The target is the sulfur reduction protein DsrE from Euzebya.

Target sequence: MRTTVLLSAGDCWPLHLSALLSQKGEEVTVVLLDRGADLARPAHPSNDRVATALAAGAAVLVDTDALRRRGIPPTAVADGIKPTDIPSVGDLLVDATDKAVWL

Starting nanobody, numbered sequentially along the chain: EVQLVESGGGLVQPGGSLRLSCAASGFTESGSYIIGWVRRAPGKGEELVAYQDTGSGLTWYADSVKGRFTISADISKNTAYLQMNSLRVEDTAVYYCAREPGGGTYSNKLVYWGQGTLVTVSS

All structures and changes in binding described here are predictions, not measurements.

## Round 1: E29L, Q52L, P101S

The binder's E29 (CDR1), Q52 (CDR2) and P101 (CDR3) have no lasting contact with the target. Adding these mutations should make binding tighter, and the variant becomes the parent sequence.

The new residues make no lasting contact either. Elsewhere, binder L48 gains packing against target P74 and T75, binder Y61 gains a backbone hydrogen bond to target R68, and binder L58 leaves target T64. The benefit may be indirect, and no single mutation can be credited.

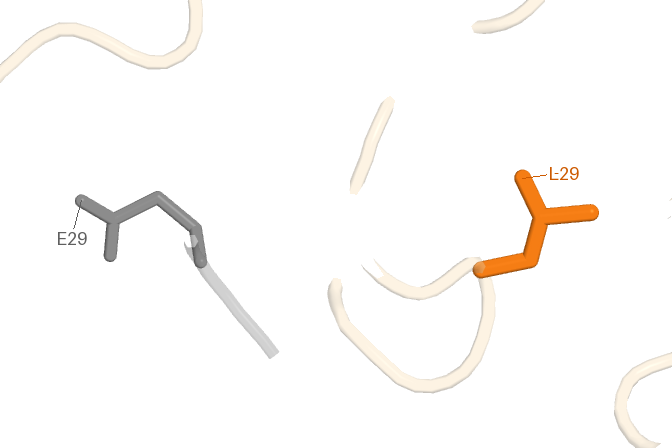
E29L, with the old binder overlaid on the new pose and no target residue near enough to draw; close-ups show old side chains gray, new ones orange and target residues blue. The close-ups each come from a single predicted structure, whose polar contacts are dashed; the text follows the consensus of the predictions, so the two can differ.

## Round 2: S107I

Consider S107I, which replaces a CDR3 serine that hydrogen-bonds to target D79. Predicted affinity falls sharply, and the parent sequence stays. The variant cannot be placed reliably on the target. Isoleucine has no hydroxyl, so it probably forfeits the bond while putting a bulky, nonpolar group beside a carboxylate.

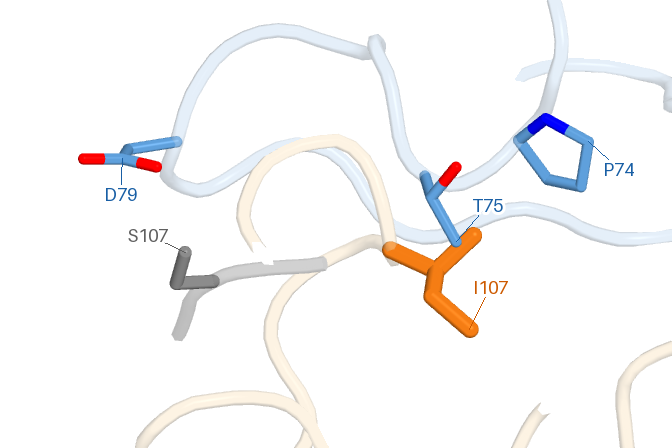
S107I, overlaid on the parent's pose near target P74, T75 and D79.

## Round 3: Y106W

Y106 in CDR3 lies against target G80, I81 and K82, with a backbone-to-backbone hydrogen bond to G80. If Y106W is introduced, the predicted verdict is improvement, and the mutation is carried forward.

Tryptophan keeps that bond and the packing on G80 and K82, and now hydrogen-bonds to the backbone of I81. Its indole offers both a broad face and an NH donor, which may suit this exposed stretch of backbone.

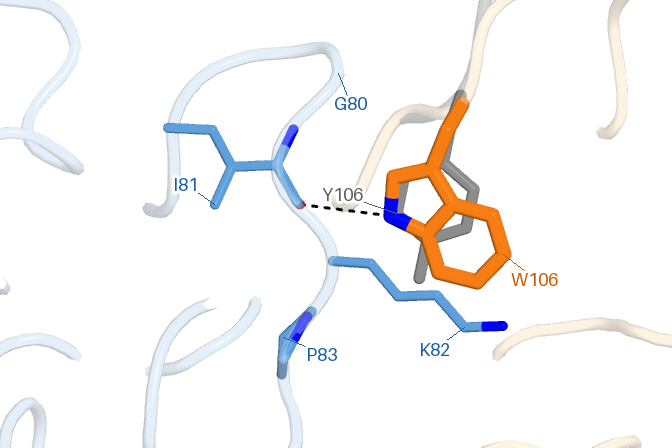
Y106W beside target G80, I81, K82 and P83.

## Round 4: S101G

S101 in CDR3 has no stable partner on the target. The S101G variant is predicted to be strongly detrimental and is dropped. No dependable complex emerges, and direct contacts do not explain why. Glycine may make the loop too flexible to present its contacting residues.

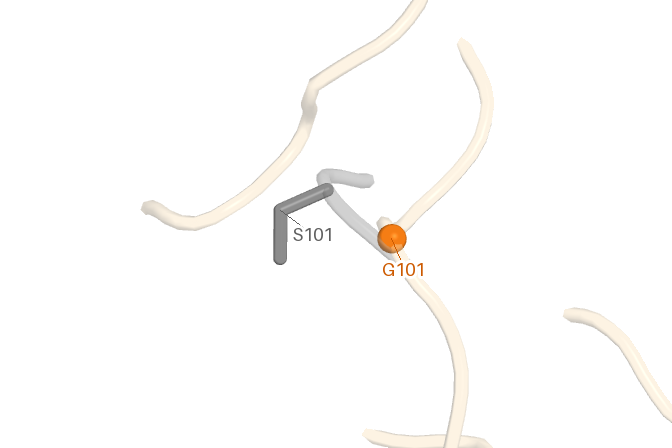
S101G, with no target residue near enough to draw.

## Round 5: G55R, L58F, N108R

In CDR2, G55 makes no lasting contact, while L58 rests on target P83, T84 and D85. N108 in CDR3 touches target T75 and P83 and hydrogen-bonds to the backbone of I81. When these mutations enter the parent sequence, predicted binding is greatly weakened, and none is kept.

The binding mode becomes uncertain. Every replacement is larger, so crowding is plausible, but this round cannot say where.

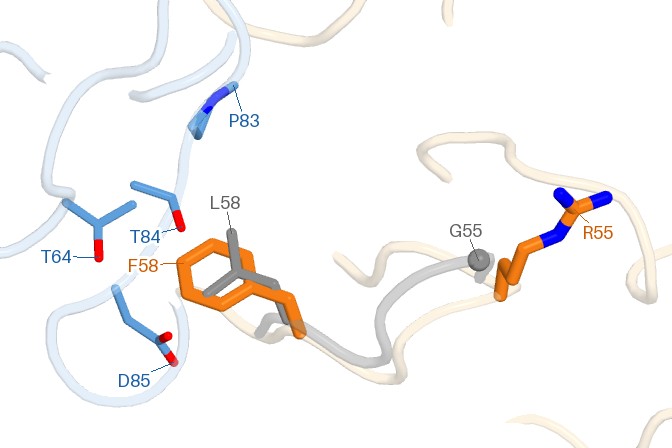
L58F and G55R, overlaid on the parent's pose with target T64, P83, T84 and D85.

## Round 6: L58I, T105S, W106Y

Binder L58 contacts target P83 through D85, T105 in CDR3 has no regular partner, and binder W106 engages target G80 through K82. The computed result for this trio is weaker binding, so the parent sequence stands.

I58 no longer reaches target P83, Y106 lacks the bond to target I81, and binder Y61 loses its bond to target R68. Reversing round 3 plausibly contributes, though the other mutations may too.

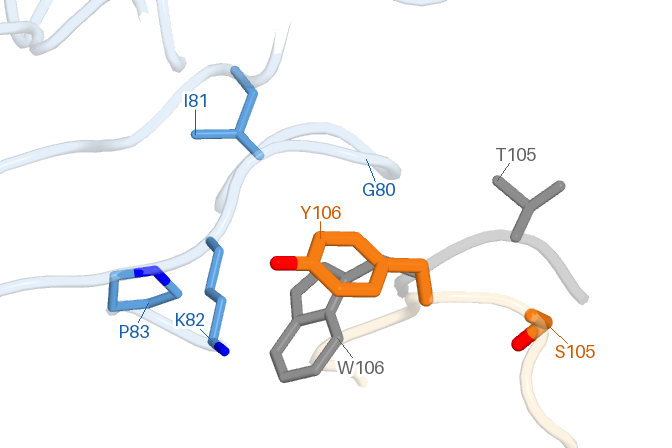
W106Y and T105S with target G80, I81, K82 and P83.

## Round 7: L29S, L58Y, N108P

Binder L29 has no lasting contact, L58 meets target P83 through D85, and N108 bonds to the backbone of target I81. Adding these mutations should make binding much weaker, and they are discarded.

There is no trustworthy bound structure to inspect. Proline removes the side-chain amide and constrains the loop, but its effect is entangled with the other two.

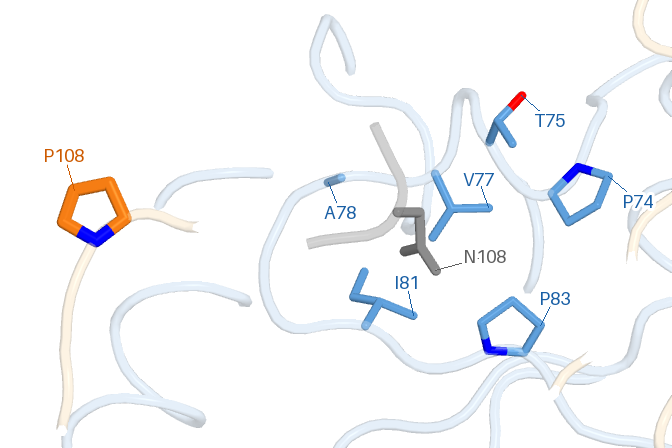
N108P, overlaid on the parent's pose near target T75, V77, I81 and P83.

## Round 8: N108R

Consider N108R alone, replacing the asparagine that touches target T75 and P83 and bonds to I81. Relative to the parent sequence, predicted affinity is greatly lowered, so asparagine stays.

The variant finds no convincing position on the target. Arginine is probably too long for a site where a short amide meets the backbone. This mutation could by itself account for round 5.

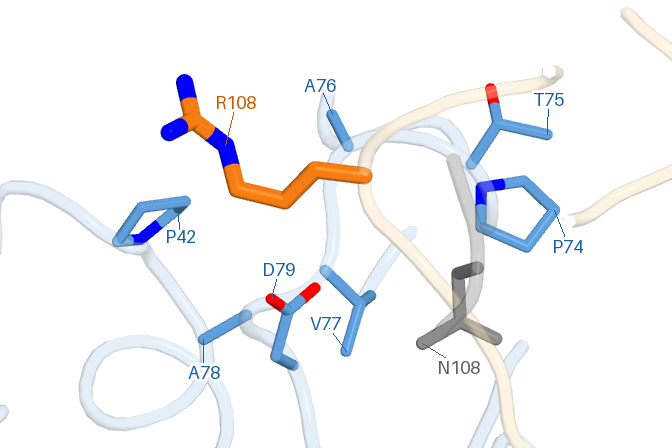
N108R, overlaid on the parent's pose near target P42 and P74 through D79.

## Round 9: E100N

E100 in CDR3 makes no persistent target contact. If E100N is introduced, binding is expected to improve, and this variant becomes the parent sequence.

N100 makes no persistent contact either, and binder W106 loses its packing on target G80 and its bond to I81, so that bond appears dispensable. These contacts do not explain the gain. Removing a negative charge may alter the loop's preferred shape.

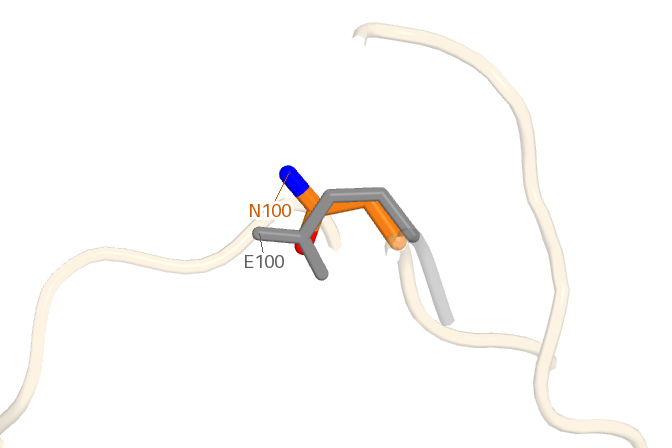
E100N, with no target residue close enough to show.

## Round 10: L29S, L58F, N108R

Binder L29 still lacks a partner, and L58 still meets target P83 through D85. Binder N108 now nestles against target T75 and V77, hydrogen-bonding to the backbones of V77 and I81. The triple variant is computed to be severely detrimental and is set aside.

Its placement is unresolved. N108R is the likeliest cause, given its effect alone in round 8.

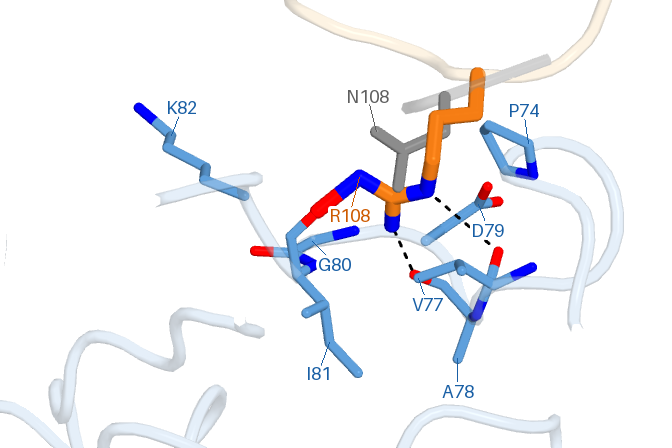
N108R with target P74 and V77 through K82.

## Round 11: S32E

S32 in CDR1 has no consistent target contact. When S32E is introduced, predicted binding is essentially unchanged, and the parent sequence keeps serine.

The glutamate does form a salt bridge with target K82. Surface charge pairs often yield little, because their attraction is offset by the cost of shedding water and ordering flexible side chains. That may be the case here.

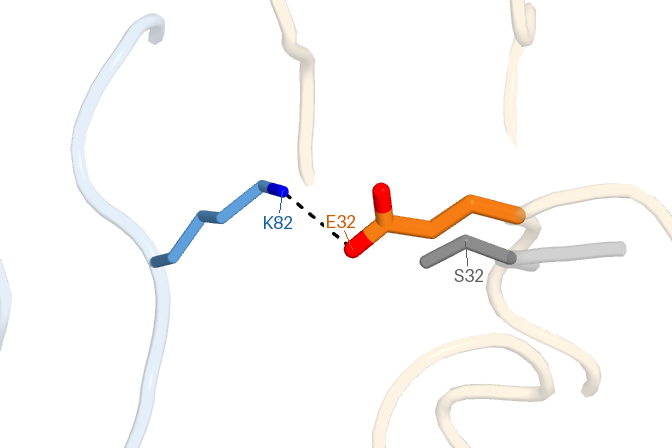
S32E beside target K82.

## Round 12: L29S, T105G, N108G

Binder L29 has no lasting contact, T105 just grazes target G80, and N108 bonds to target V77 and I81. The calculation for these mutations gives far weaker binding, and none is retained.

No clear docking arrangement results. The glycines remove the amide at 108 and may loosen CDR3, although the individual effects cannot be separated here.

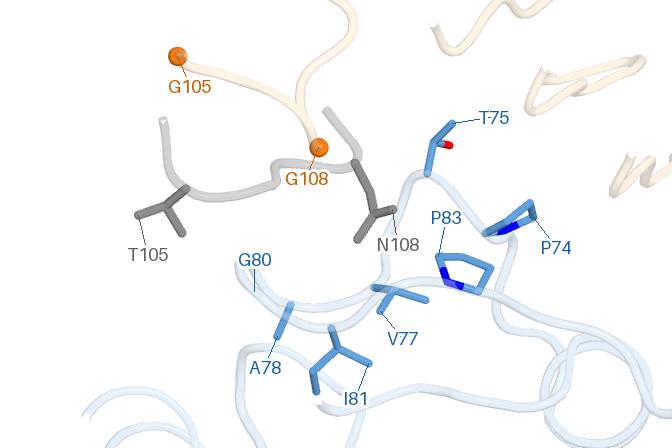
N108G and T105G, overlaid on the parent's pose near target T75, V77, G80 and I81.

## Round 13: N108D

Here aspartate replaces the asparagine that bonds to the backbones of target V77 and I81. Adding N108D should make binding far weaker, so the parent sequence is unchanged.

The complex cannot be modelled reliably, even though the two side chains are nearly the same size. Aspartate cannot donate hydrogen bonds to backbone carbonyls, and nearby target D79 may repel its charge. Shape alone seems insufficient.

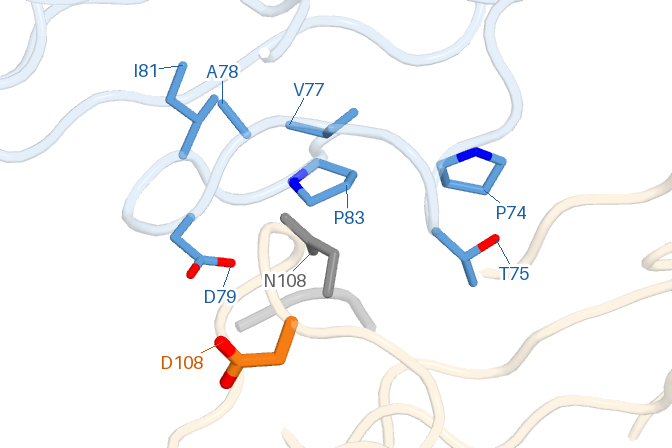
N108D, overlaid on the parent's pose near target T75, V77, D79 and I81.

## Round 14: Y51W, W106Q, N108L

Consider these three together: Y51 in CDR2 leans on target P74 and T75, binder W106 engages target G80 and K82, and binder N108 bonds to target V77 and I81. Predicted affinity drops steeply, and the variant is dropped.

Its contacts are too uncertain to read. Extra bulk at 51, the missing ring at 106 and the missing amide at 108 could each contribute.

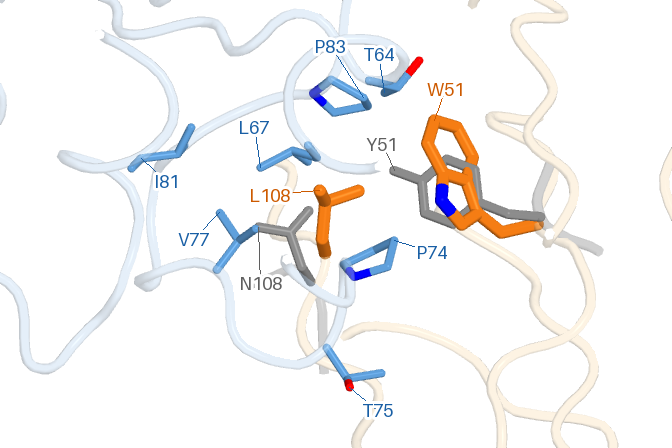
N108L and Y51W with target residues including P74, T75, V77 and I81.

## Round 15: Y51V, W106F, N108S

The same binder residues, facing target P74 and T75, G80 and K82, and V77 and I81 respectively, now all become smaller. If these mutations are introduced, the predicted verdict is severe impairment, and the parent sequence holds.

No well-defined complex is obtained. Serine can donate a hydrogen bond but may be too short to stand in for asparagine, and reduced packing at the other positions could also matter.

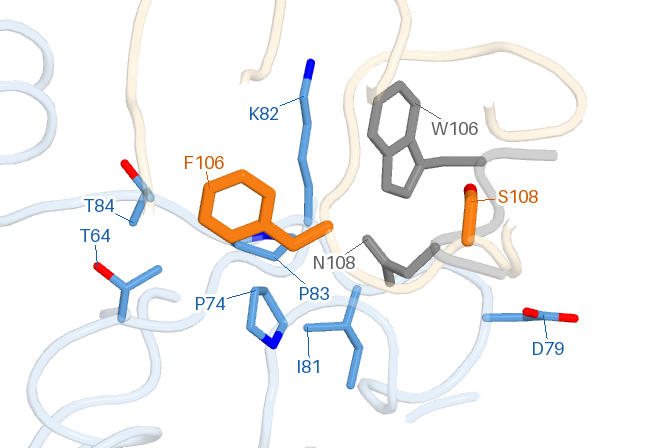
W106F and N108S, overlaid on the parent's pose near target P74, D79, I81 and K82.

## Round 16: Y51I

Binder Y51 rests against target P74 and T75. The Y51I variant is predicted to be about neutral and is not adopted.

Isoleucine retains the contact with P74 and loses T75. Nonpolar contact with the proline may be enough here, without an aromatic ring or hydroxyl.

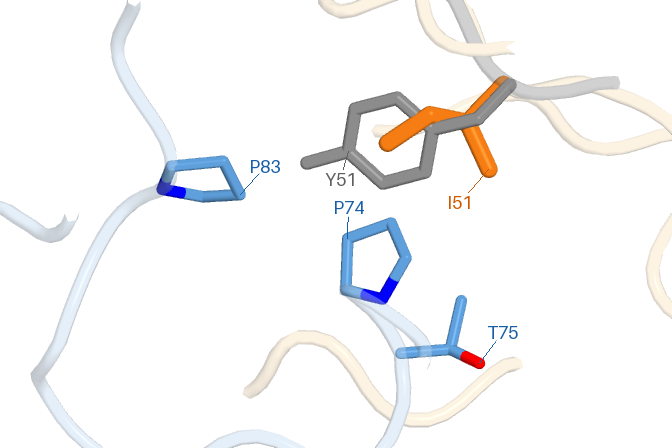
Y51I beside target P74, T75 and P83.

## Round 17: N108G

This mutation removes the binder side chain that touches target T75 and bonds to V77 and I81. When N108G alone enters the parent sequence, modelled binding is greatly weakened, and asparagine is kept.

Again the bound position is uncertain. Glycine adds neither bulk nor charge, which suggests that the asparagine's own interactions, or its influence on loop shape, are what is missed.

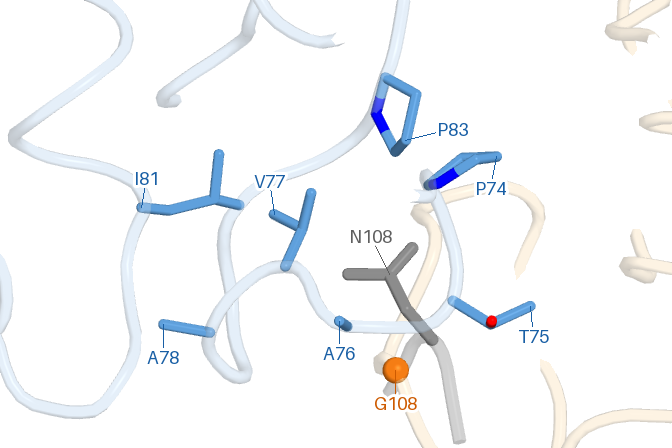
N108G, overlaid on the parent's pose near target T75, V77, I81 and P83.

## Round 18: L58F

Binder L58 lies across target P83, T84 and D85. Computed binding for L58F is roughly unaltered, so leucine stays.

Phenylalanine keeps those contacts and adds target T64, while binder Y51 gains target P83. More contact need not mean better predicted binding. This tolerance also argues against L58F as the main cause in rounds 5 and 10.

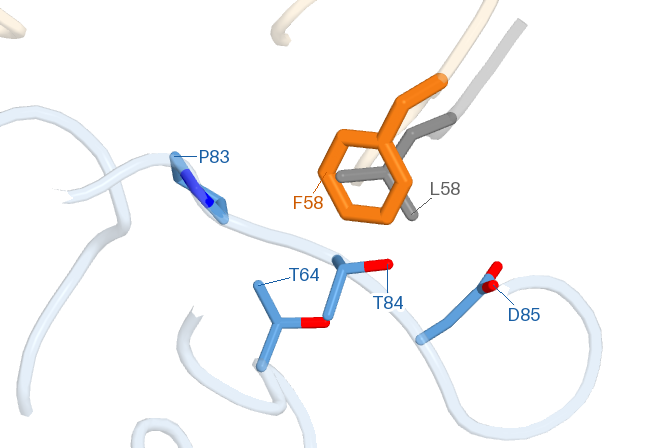
L58F beside target T64, P83, T84 and D85.

## Round 19: L58Y, T105I, N108E

Binder L58 covers target P83 through D85, T105 brushes target G80, and N108 bonds to target V77 and I81. Adding these mutations should make binding much weaker, and they are not kept.

No credible binding mode appears. Glutamate at 108 may share aspartate's drawbacks, though the other mutations could contribute.

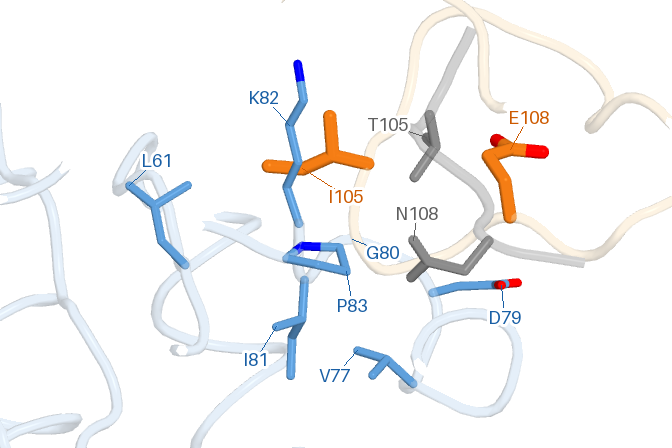
N108E and T105I, overlaid on the parent's pose near target V77, D79, G80 and I81.

## The final design and what the target favors

The best design is the parent sequence from round 9. It carries E29L, Q52L, E100N, P101S and Y106W, and its predicted binding is far better than that of the start.

Final sequence: EVQLVESGGGLVQPGGSLRLSCAASGFTLSGSYIIGWVRRAPGKGEELVAYLDTGSGLTWYADSVKGRFTISADISKNTAYLQMNSLRVEDTAVYYCARNSGGGTWSNKLVYWGQGTLVTVSS

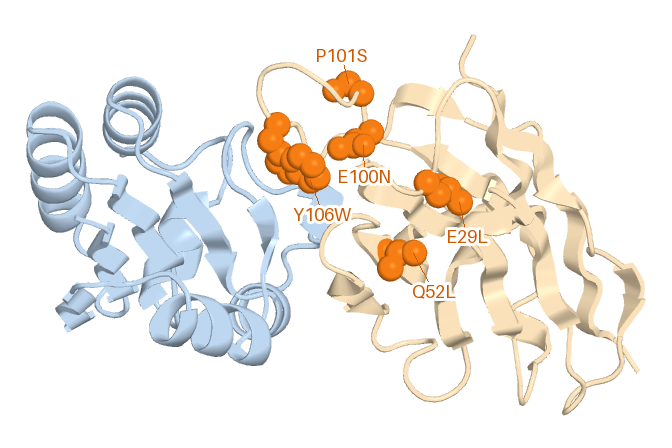
The final complex, with the target pale blue, the binder pale orange and side chains that differ from the start as orange spheres.

The predictions favor short, neutral hydrogen-bond donors in CDR3: serine at 107 for target D79, and asparagine at 108 for the backbones of target V77 and I81. Beside them, tryptophan is preferred to tyrosine at 106, where it lies against target K82 and pairs its backbone with G80.

Around this polar core, the models favor hydrophobic packing. Binder L48, Y51, W60 and L110 together cover target P73 through T75, and binder L58 meets target P83 through D85. There is some latitude, since isoleucine serves at 51 and phenylalanine at 58. Binder D53 and D63 form salt bridges with target K82 and R68, respectively, though neither is tested by mutation.

The predictions argue against isoleucine at 107, glycine at 101 and replacing N108, whether with a longer, an acidic or a minimal residue. An extra salt bridge from position 32 brings no clear predicted gain, whereas residues without lasting target contact can matter considerably, perhaps by shaping the loops that do the binding.